A binder for this site has to cover greasy side chains, spread over a helix and neighboring strands, while also satisfying the charged and polar groups along their edge. The target is an RluA family pseudouridine synthase from Candidatus Saccharibacteria, and the starting design was a 94-residue minibinder. None of these binders was made or tested, and all structures and outcomes are computed.

Target sequence: MIGARTPEAFELLKKQFSQHLAKKTYIAIVDGTPSLSTAKIDVPIGRNPAAPSTFRPDPKGKPAQTVYQTLASNGILSAIKLCPQTGRTHQLRVHMKHLGVPIHGDRVYSKAADRLYLHAYKLEITTQPGKRQTFTAPLPSEFTDLFPELNNESNL

Starting binder: NKREREARELFIIIMMLLELLKEEDDDDIMNEILVALGAVIRDFLKKKDKKLIKKVIKKAEKVYEKVKRTKGEESGQARKLKQLINKLKEALKQ

Predicted starting complex, target first:
């Protein structure tokens, strides 16, 4: 019948998540400047027993990897491209705190502000055999107001 | 027309993602599915297809009841799905 979903498309989409084939890009503004302009954070994450709604680095936790690239810095704040390789709860927030550059406005892992400066910018996934789709969310103005360099989206 | 065709394509993807979310019990995989749902729903809402939006809401609410039952109402998964449902409902008012 016309318009019926194929079992192939459904299984392919399921594979995107079970095999970590979906590529995710976030843009964040962090407090401070990372000591390395680009790096891979490979630090396991577990639930914090003292505050069970929160998470922390934990050698016995679940594997977690985040690749980051510093896009701009003004000496107080930095704009960071974040590419998580895993999807652990609060992963980006915990990893950036662990580096000493917590996400600006994070009321759980740092100090609250007008908002949490973490934006899901791009998702790239395969939705059908042979069709790789990209979904992009424009940056909110409060990001580009702080770092006009972010208006050049070809680097993101 | 082209807008209607694009809305139907996104609708099909959303419905598959919702079904995957319903089947999945692993918190981390559910979180990744929810991120994808958010991204696809954003593009879908730009098509302004209210009939399809109503259908997505109906399915999402059924999945929400399952996620609430299995993970708890205060879980990150339940909260995120509720947030997406609220965005869909707000779009119907426009």
């Amino acid at each position: 019948m016309i318009g019926a979903r194929t079992p192939e498309a459904f299984e392919l989409l399921k594979k995107q998540f079970s095999q970590h084939l979906a590529k995710k890009t976030y843009i964040a503004i962090v407090d401070g400047t990372p000591s390395l302009s680009t790096a891979k954070i490979d630090v396991p994450i577990g639930r914090n027993p003292a505050a069970p709604s929160t998470f922390r680095p934990d050698p016995k936790g679940k594997p977690a990897q985040t690749v980051y690239q510093t896009l701009a810095s003004n000496g107080i704040l930095s704009a960071i491209k974040l590419c998580p390789q895993t999807g652990r709860t609060h992963q980006l927030r915990v990893h950036m705190k662990h580096l000493g550059v917590p996400i600006h406005g994070d009321r759980v892992y740092s100090k609250a502000a007008d908002r949490l400066y973490l934006h899901a910018y791009k998702l790239e996934i395969t939705t059908q055999p042979g069709k790789r789709q990209t979904f992009t969310a424009p940056l909110p103005s409060e990001f580009t107001d702080l770092f006009p360099e972010l208006n050049n989206e070809s680097n993101l | 027309n082209k807008r209607e065709r694009e809305a139907r394509e996104l609708f099909i993807i959303i419905m598959m993602l919702l079904e995957l979310l319903k089947e999945e019990d692993d918190d981390d995989i559910m979180n990744e599915i929810l991120v994808a749902l958010g991204a696809v729903i954003r593009d879908f809402l730009k098509k302004k297809d209210k009939k399809l939006i109503k259908k997505v809401i109906k399915k999402a609410e059924k999945v929400y009841e399952k996620v609430k039952r299995t993970k708890g109402e205060e879980s990150g998964q339940a909260r995120k799905l509720k947030q997406l449902i609220n965005k869909l409902k707000e779009a119907l008012k426009q």

The binder's first helix lay mainly against the target's Phe10, Leu13 and Phe17. Its second helix ran from a polar patch around the target's Lys24 and Arg88 to the strand residues Leu123 and Phe135. Each variant was built on the best design so far, called the parent.

The first variant changed the binder's first helix: Leu10 to Ala, Glu19 to Tyr and Glu23 to Val. Following these substitutions, the complex was predicted to be less stable. Tyr19 still lay against the target's Phe10, but Val23 lost its hold on that ring and Ala10 fell short of the target's Phe135. The shorter side chains probably left hydrophobic surface uncovered.

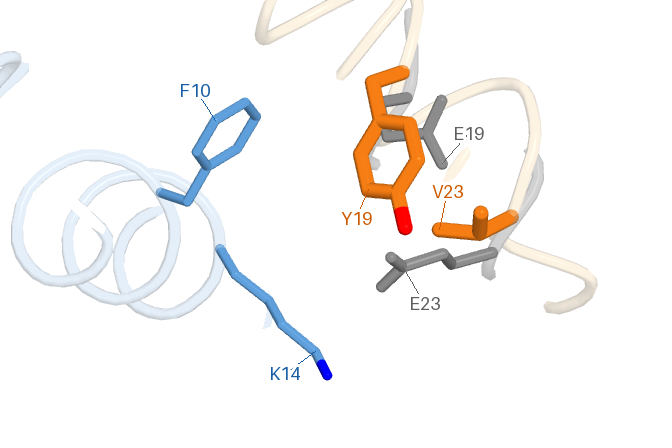
Glu19 to Tyr and Glu23 to Val beside the target's Phe10 and Lys14, with old side chains gray, new ones orange and target residues blue. Only one of the repeated predictions is pictured each time, with dashes for its possible hydrogen bonds; the text counts only contacts that most of the models share.

There was reason to expect that Ile13 to Ala, Leu17 to Met and Asp43 to Glu would make binding neither stronger nor weaker. In the first helix, Ala13 still touched the target's Thr127, while Met17 kept the target's Phe17 but lost Leu13. In the second, Glu43 met the target's Phe135 as aspartate had. With so much preserved, the parent stayed.

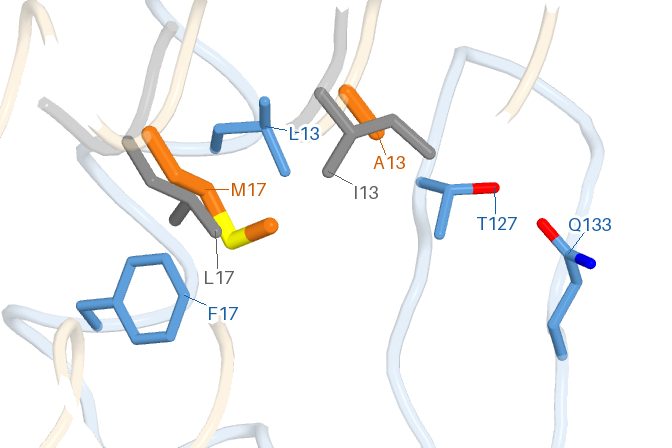
Ile13 to Ala and Leu17 to Met near the target's Leu13, Phe17 and Thr127.

With Ala39 to Gly and Arg42 to Asn in the second helix, predicted affinity fell sharply. Ala39 had rested on the target's Leu123 and Arg42 on Ala137, whereas their replacements only grazed the strands. Glycine also favors a helix less than alanine does, which may have added to the cost.

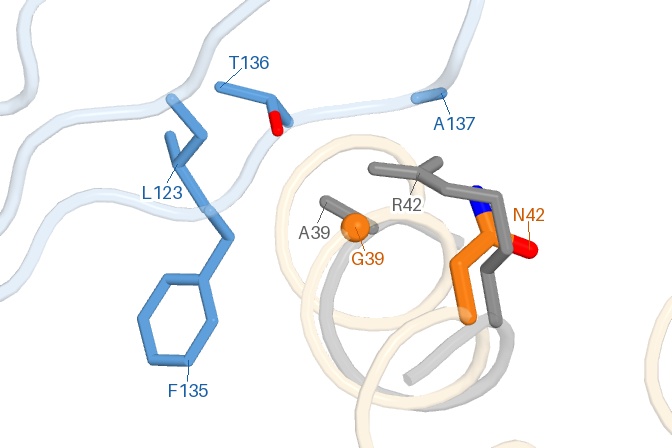
Arg42 to Asn and Ala39 to Gly near the target's Leu123, Phe135 and Ala137.

Following Ile12 to Leu, Ile33 to Val and Asp43 to Ile, the modelled complex was less stable. Leu12, in the first helix, gave up the target's Arg5 and only brushed Ala4. Val33 and Ile43 kept their respective target partners, Phe17 and Phe135, though valine offers a ring less surface than isoleucine. No single substitution could be blamed.

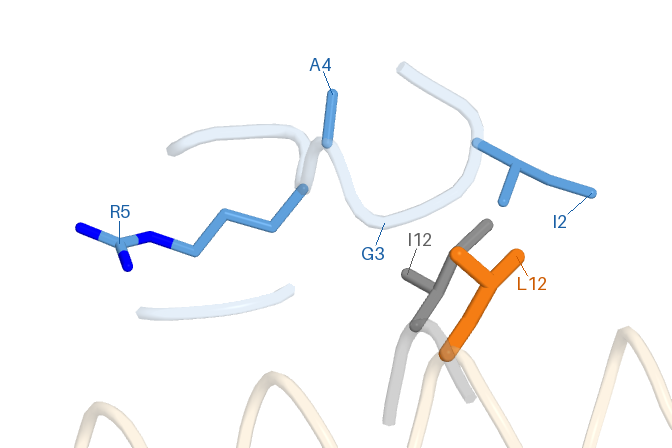
Ile12 to Leu beside the target's Ala4 and Arg5.

Asp28 to Glu and Glu32 to Met, early in the second helix, were expected to make binding much weaker. Asp28 had formed salt bridges with the target's Lys62 and Arg88. Glu32 had paired with Lys24 and hydrogen-bonded to His20 and the Gly87 backbone. In the variant the binder shifted, with both new residues against the target's Tyr26. Methionine cannot replace a carboxylate's bonds, and this network had probably held the helix in position.

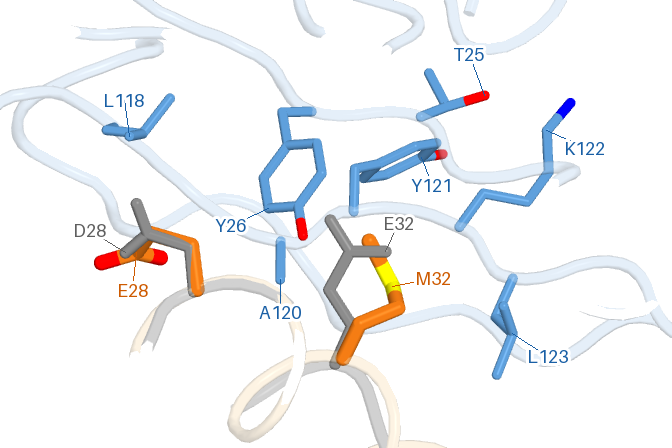
Glu32 to Met and Asp28 to Glu near the target's Tyr26, Ala120 and Leu123, with the old binder laid onto the new pose.

When the binder took Met15 to Glu, Met16 to His and Val40 to Thr, its predicted affinity dropped steeply. The variant could not be placed reliably, so its contacts are unknown. In the parent, Met15 hardly met the target, but Met16 lay among the target's Arg5, Ala9, Phe10 and Leu13, and Val40 touched Phe135. A rigid ring at the former site or a hydroxyl at the latter may have fitted poorly.

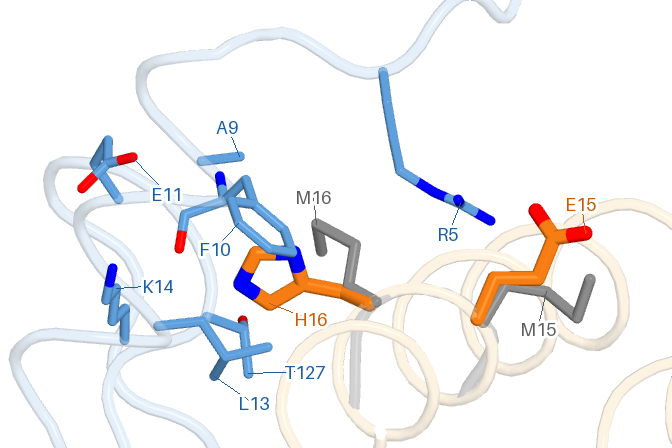
Met16 to His and Met15 to Glu, laid onto the parent's pose near the target's Arg5, Phe10 and Leu13.

Following Leu20 to Trp and Glu23 to Trp in the first helix, the complex was computed to be far less stable, with no trustworthy binding position. Leu20 had nestled among the target's Phe10, Leu13, Lys14 and Phe17, with Glu23 alongside Phe10. Two indole rings a helical turn apart were probably too bulky for that space.

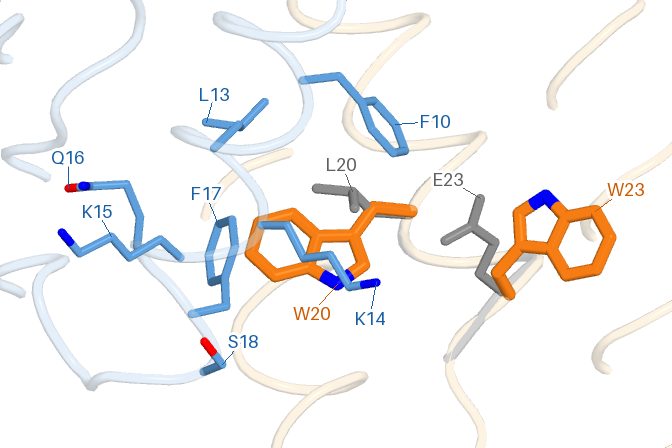
Leu20 to Trp and Glu23 to Trp, laid onto the parent's pose near the target's Phe10, Lys14 and Phe17.

There was reason to expect much weaker binding from Glu23 to Asp, Val35 to Leu and Ala36 to Pro. The shorter Asp23 scarcely reached the target's Phe10. Leu35 found the target's Lys24, and Pro36 kept Phe17 while adding Leu123. Proline lacks the backbone NH that a helix needs, however, so strain in the second helix may have outweighed those gains.

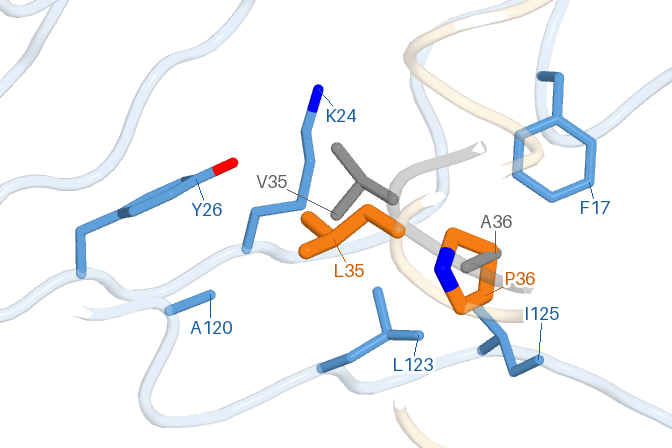
Ala36 to Pro and Val35 to Leu near the target's Phe17, Lys24 and Leu123.

Through Glu19 to Arg, Leu20 to Ile and Asp28 to Glu, predicted affinity fell. Arg19 stayed on the target's Phe10, while Ile20 lost Phe17. Glu28 kept the salt bridge to the target's Arg88 but not to Lys62, and it hydrogen-bonded to the Gly87 backbone as the binder's Glu32 let go of it. The longer acid may have unsettled the polar network.

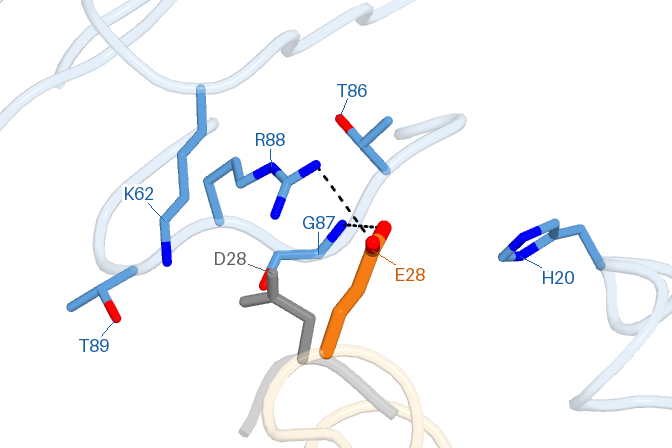
Asp28 to Glu near the target's Lys62, Gly87 and Arg88.

Following Ile13 to Leu, Asn31 to Thr and Ala36 to Met, the modelled complex was less stable. The binder's new Leu13 touched more of the target, and Met36 reached beyond the target's Phe17 to Leu123, Ile125 and Phe135. New salt bridges formed nearby too. Thr31, however, lost asparagine's hydrogen bond to the target's Thr89. That loss or crowding at position 36 might be responsible, but the contacts alone do not explain the result.

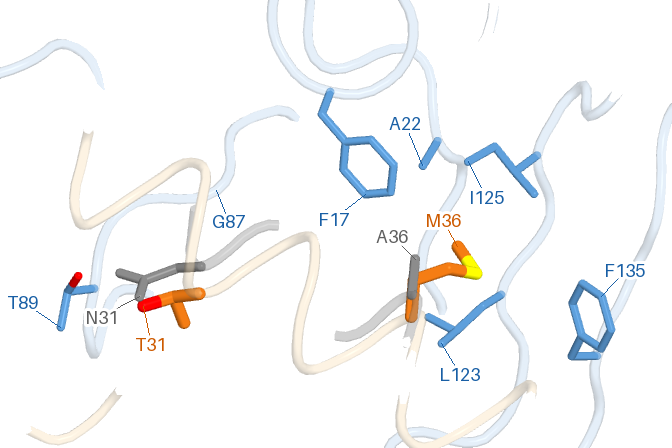
Ala36 to Met and Asn31 to Thr near the target's Phe17, Thr89 and Leu123.

Leu10 to Phe, Ile33 to Thr and Ala36 to Gly were expected to weaken binding greatly, and the variant's placement was uncertain. In the parent, Leu10 met the target's Phe135, while Ile33 and Ala36 both leaned on Phe17. Threonine and glycine would offer that ring less hydrocarbon, and both are poorer helix formers.

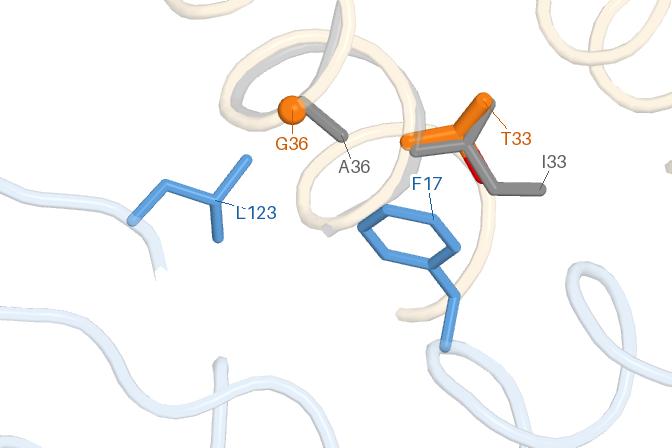
Ala36 to Gly and Ile33 to Thr beside the target's Phe17 and Leu123.

With Glu23 to Gln and Ala39 to Gly, predicted affinity fell sharply. Gln23 only skimmed the target's Phe10, and Gly39 again lost Leu123. Both variants carrying Gly39 had fared badly, which suggests that this position needs a side chain, although glycine was never tried alone.

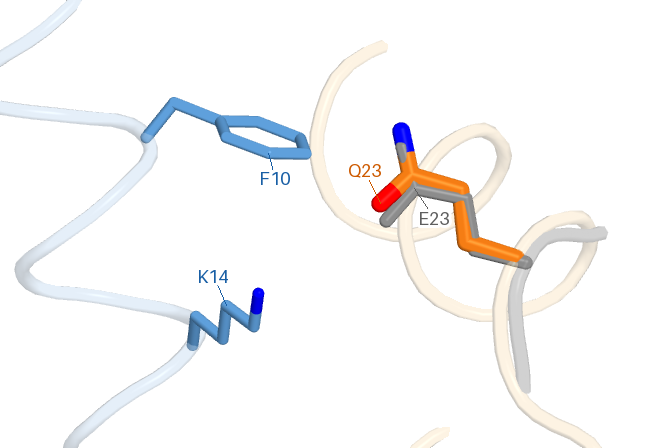
Glu23 to Gln beside the target's Phe10 and Lys14.

Following Met16 to Ala and Asp43 to Glu, the complex was predicted to be about equally stable, and the parent was kept. Ala16 still touched the target's Ala9 and Phe10 while giving up Arg5 and Leu13, and Glu43 stayed on Phe135. Methionine's long reach was apparently dispensable.

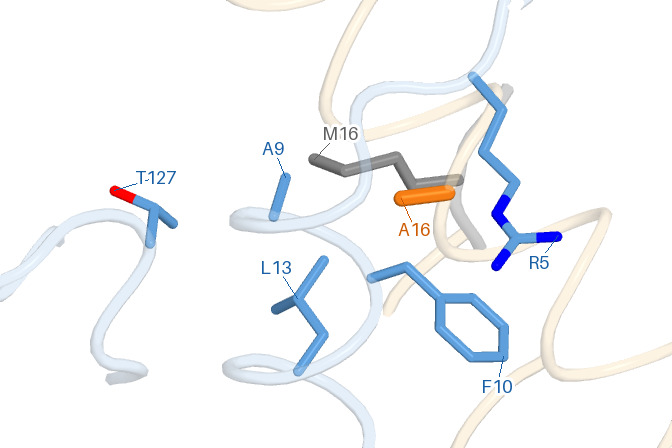
Met16 to Ala near the target's Arg5, Ala9, Phe10 and Leu13.

There was reason to expect that Met16 to Gln, Leu17 to Met and Leu20 to Ile would make binding stronger, and this variant became the parent. Gln16 lay against the target's Arg5 and Phe10, Met17 kept Leu13 and Phe17, and Ile20 held Phe10, Leu13 and Lys14 but not Phe17. These contacts do not account for the gain. Met17 and Ile20 had each appeared before without improvement, so glutamine or the combination may have mattered.

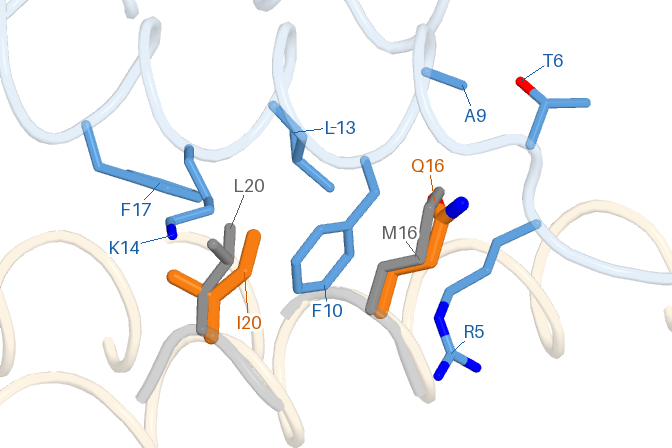
Met16 to Gln and Leu20 to Ile near the target's Arg5, Phe10, Leu13 and Lys14.

When Ile33 to Met and Arg42 to Lys were made in the new parent's second helix, predicted affinity dropped steeply. Both kept their target partners, Phe17 and Ala137 respectively. Elsewhere, the binder's Glu23 lost a salt bridge to the target's Lys14, Ile29 left Phe17, and Glu32 lost its hydrogen bond to His20. These mild-looking changes may have altered how the helices sat.

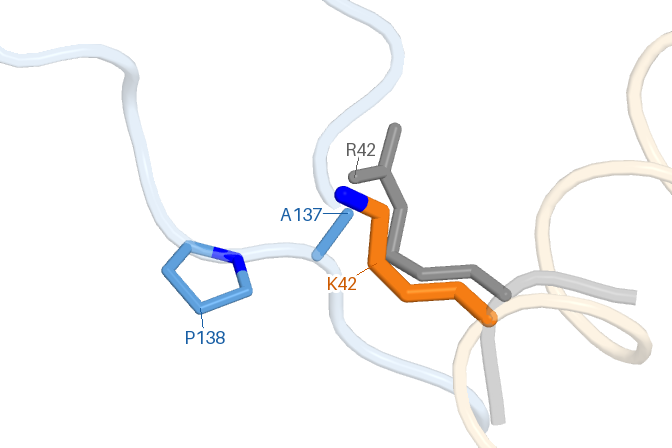
Arg42 to Lys beside the target's Ala137 and Pro138.

Following Gln16 to Trp, Ile33 to Leu and Val40 to Trp, the computed complex was far less stable and had no dependable arrangement. Gln16 had lain against the target's Arg5 and Phe10, Ile33 against Phe17, and Val40 against Phe135. A tryptophan on each helix may have propped the binder away from the surface.

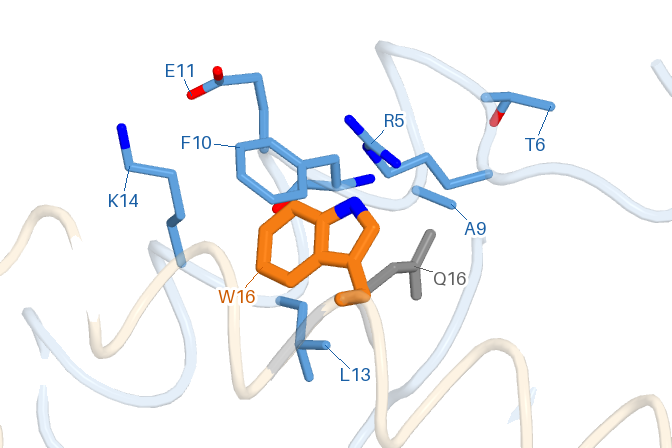
Gln16 to Trp, laid onto the parent's pose near the target's Arg5, Phe10 and Leu13.

Ala39 to Leu and Arg42 to His were expected to make binding stronger, and both were kept. Where alanine had met only the target's Leu123, Leu39 also reached Ala120, Thr136 and Ala137. His42 retained Ala137 and added Pro138. The binder's Ala36 gained the target's Leu123, while Asp43 left Phe135. Leucine plausibly filled spare room over the strands, though its effect cannot be separated from histidine's.

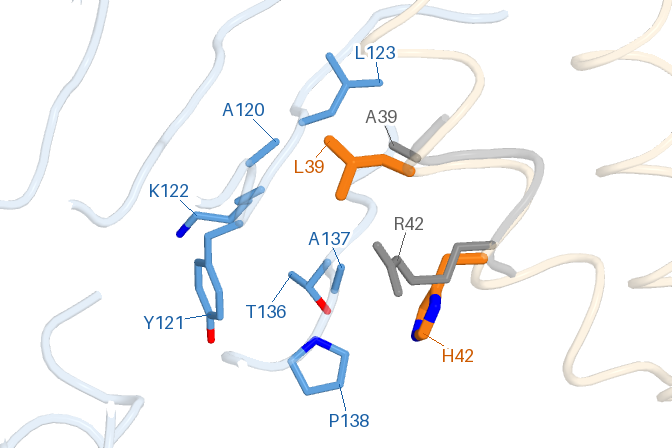
Ala39 to Leu and Arg42 to His near the target's Ala120, Leu123, Ala137 and Pro138.

That variant was the best overall, with a confidently modelled interface and far better predicted binding than the start. It carried Gln16, Met17, Ile20, Leu39 and His42.

Final binder: NKREREARELFIIIMQMLEILKEEDDDDIMNEILVALGLVIHDFLKKKDKKLIKKVIKKAEKVYEKVKRTKGEESGQARKLKQLINKLKEALKQ

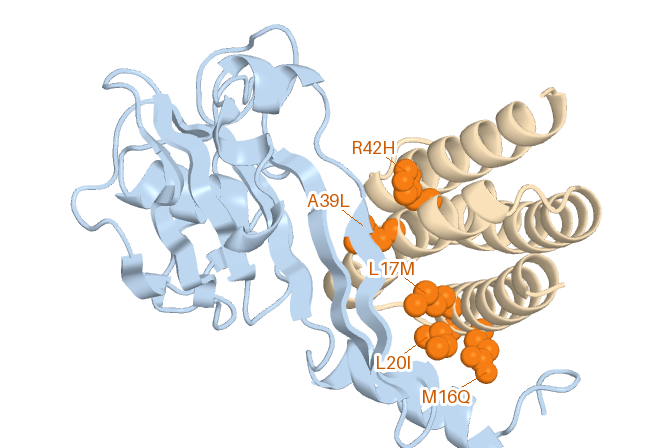
The final complex, with the target pale blue, the binder pale orange and side chains that differ from the start as orange spheres.

For this target, the predictions favor medium-sized hydrophobic side chains at binder positions 17 and 20 against the target's helix, with glutamine at 16. They favor Ile33 and a small Ala36 over the target's Phe17, and Leu39, Val40 and His42 along its strands. At the polar edge, they favor keeping Asp28, Asn31 and Glu32 for their salt bridges and hydrogen bonds, along with Glu23 beside the target's Lys14.

Since substitutions always came in groups, the warnings are inferences too. The predictions argue against rings at binder position 16, tryptophan at 20, 23 or 40, glycine or proline within the second helix, and lengthening Asp28 or removing Glu32's charge.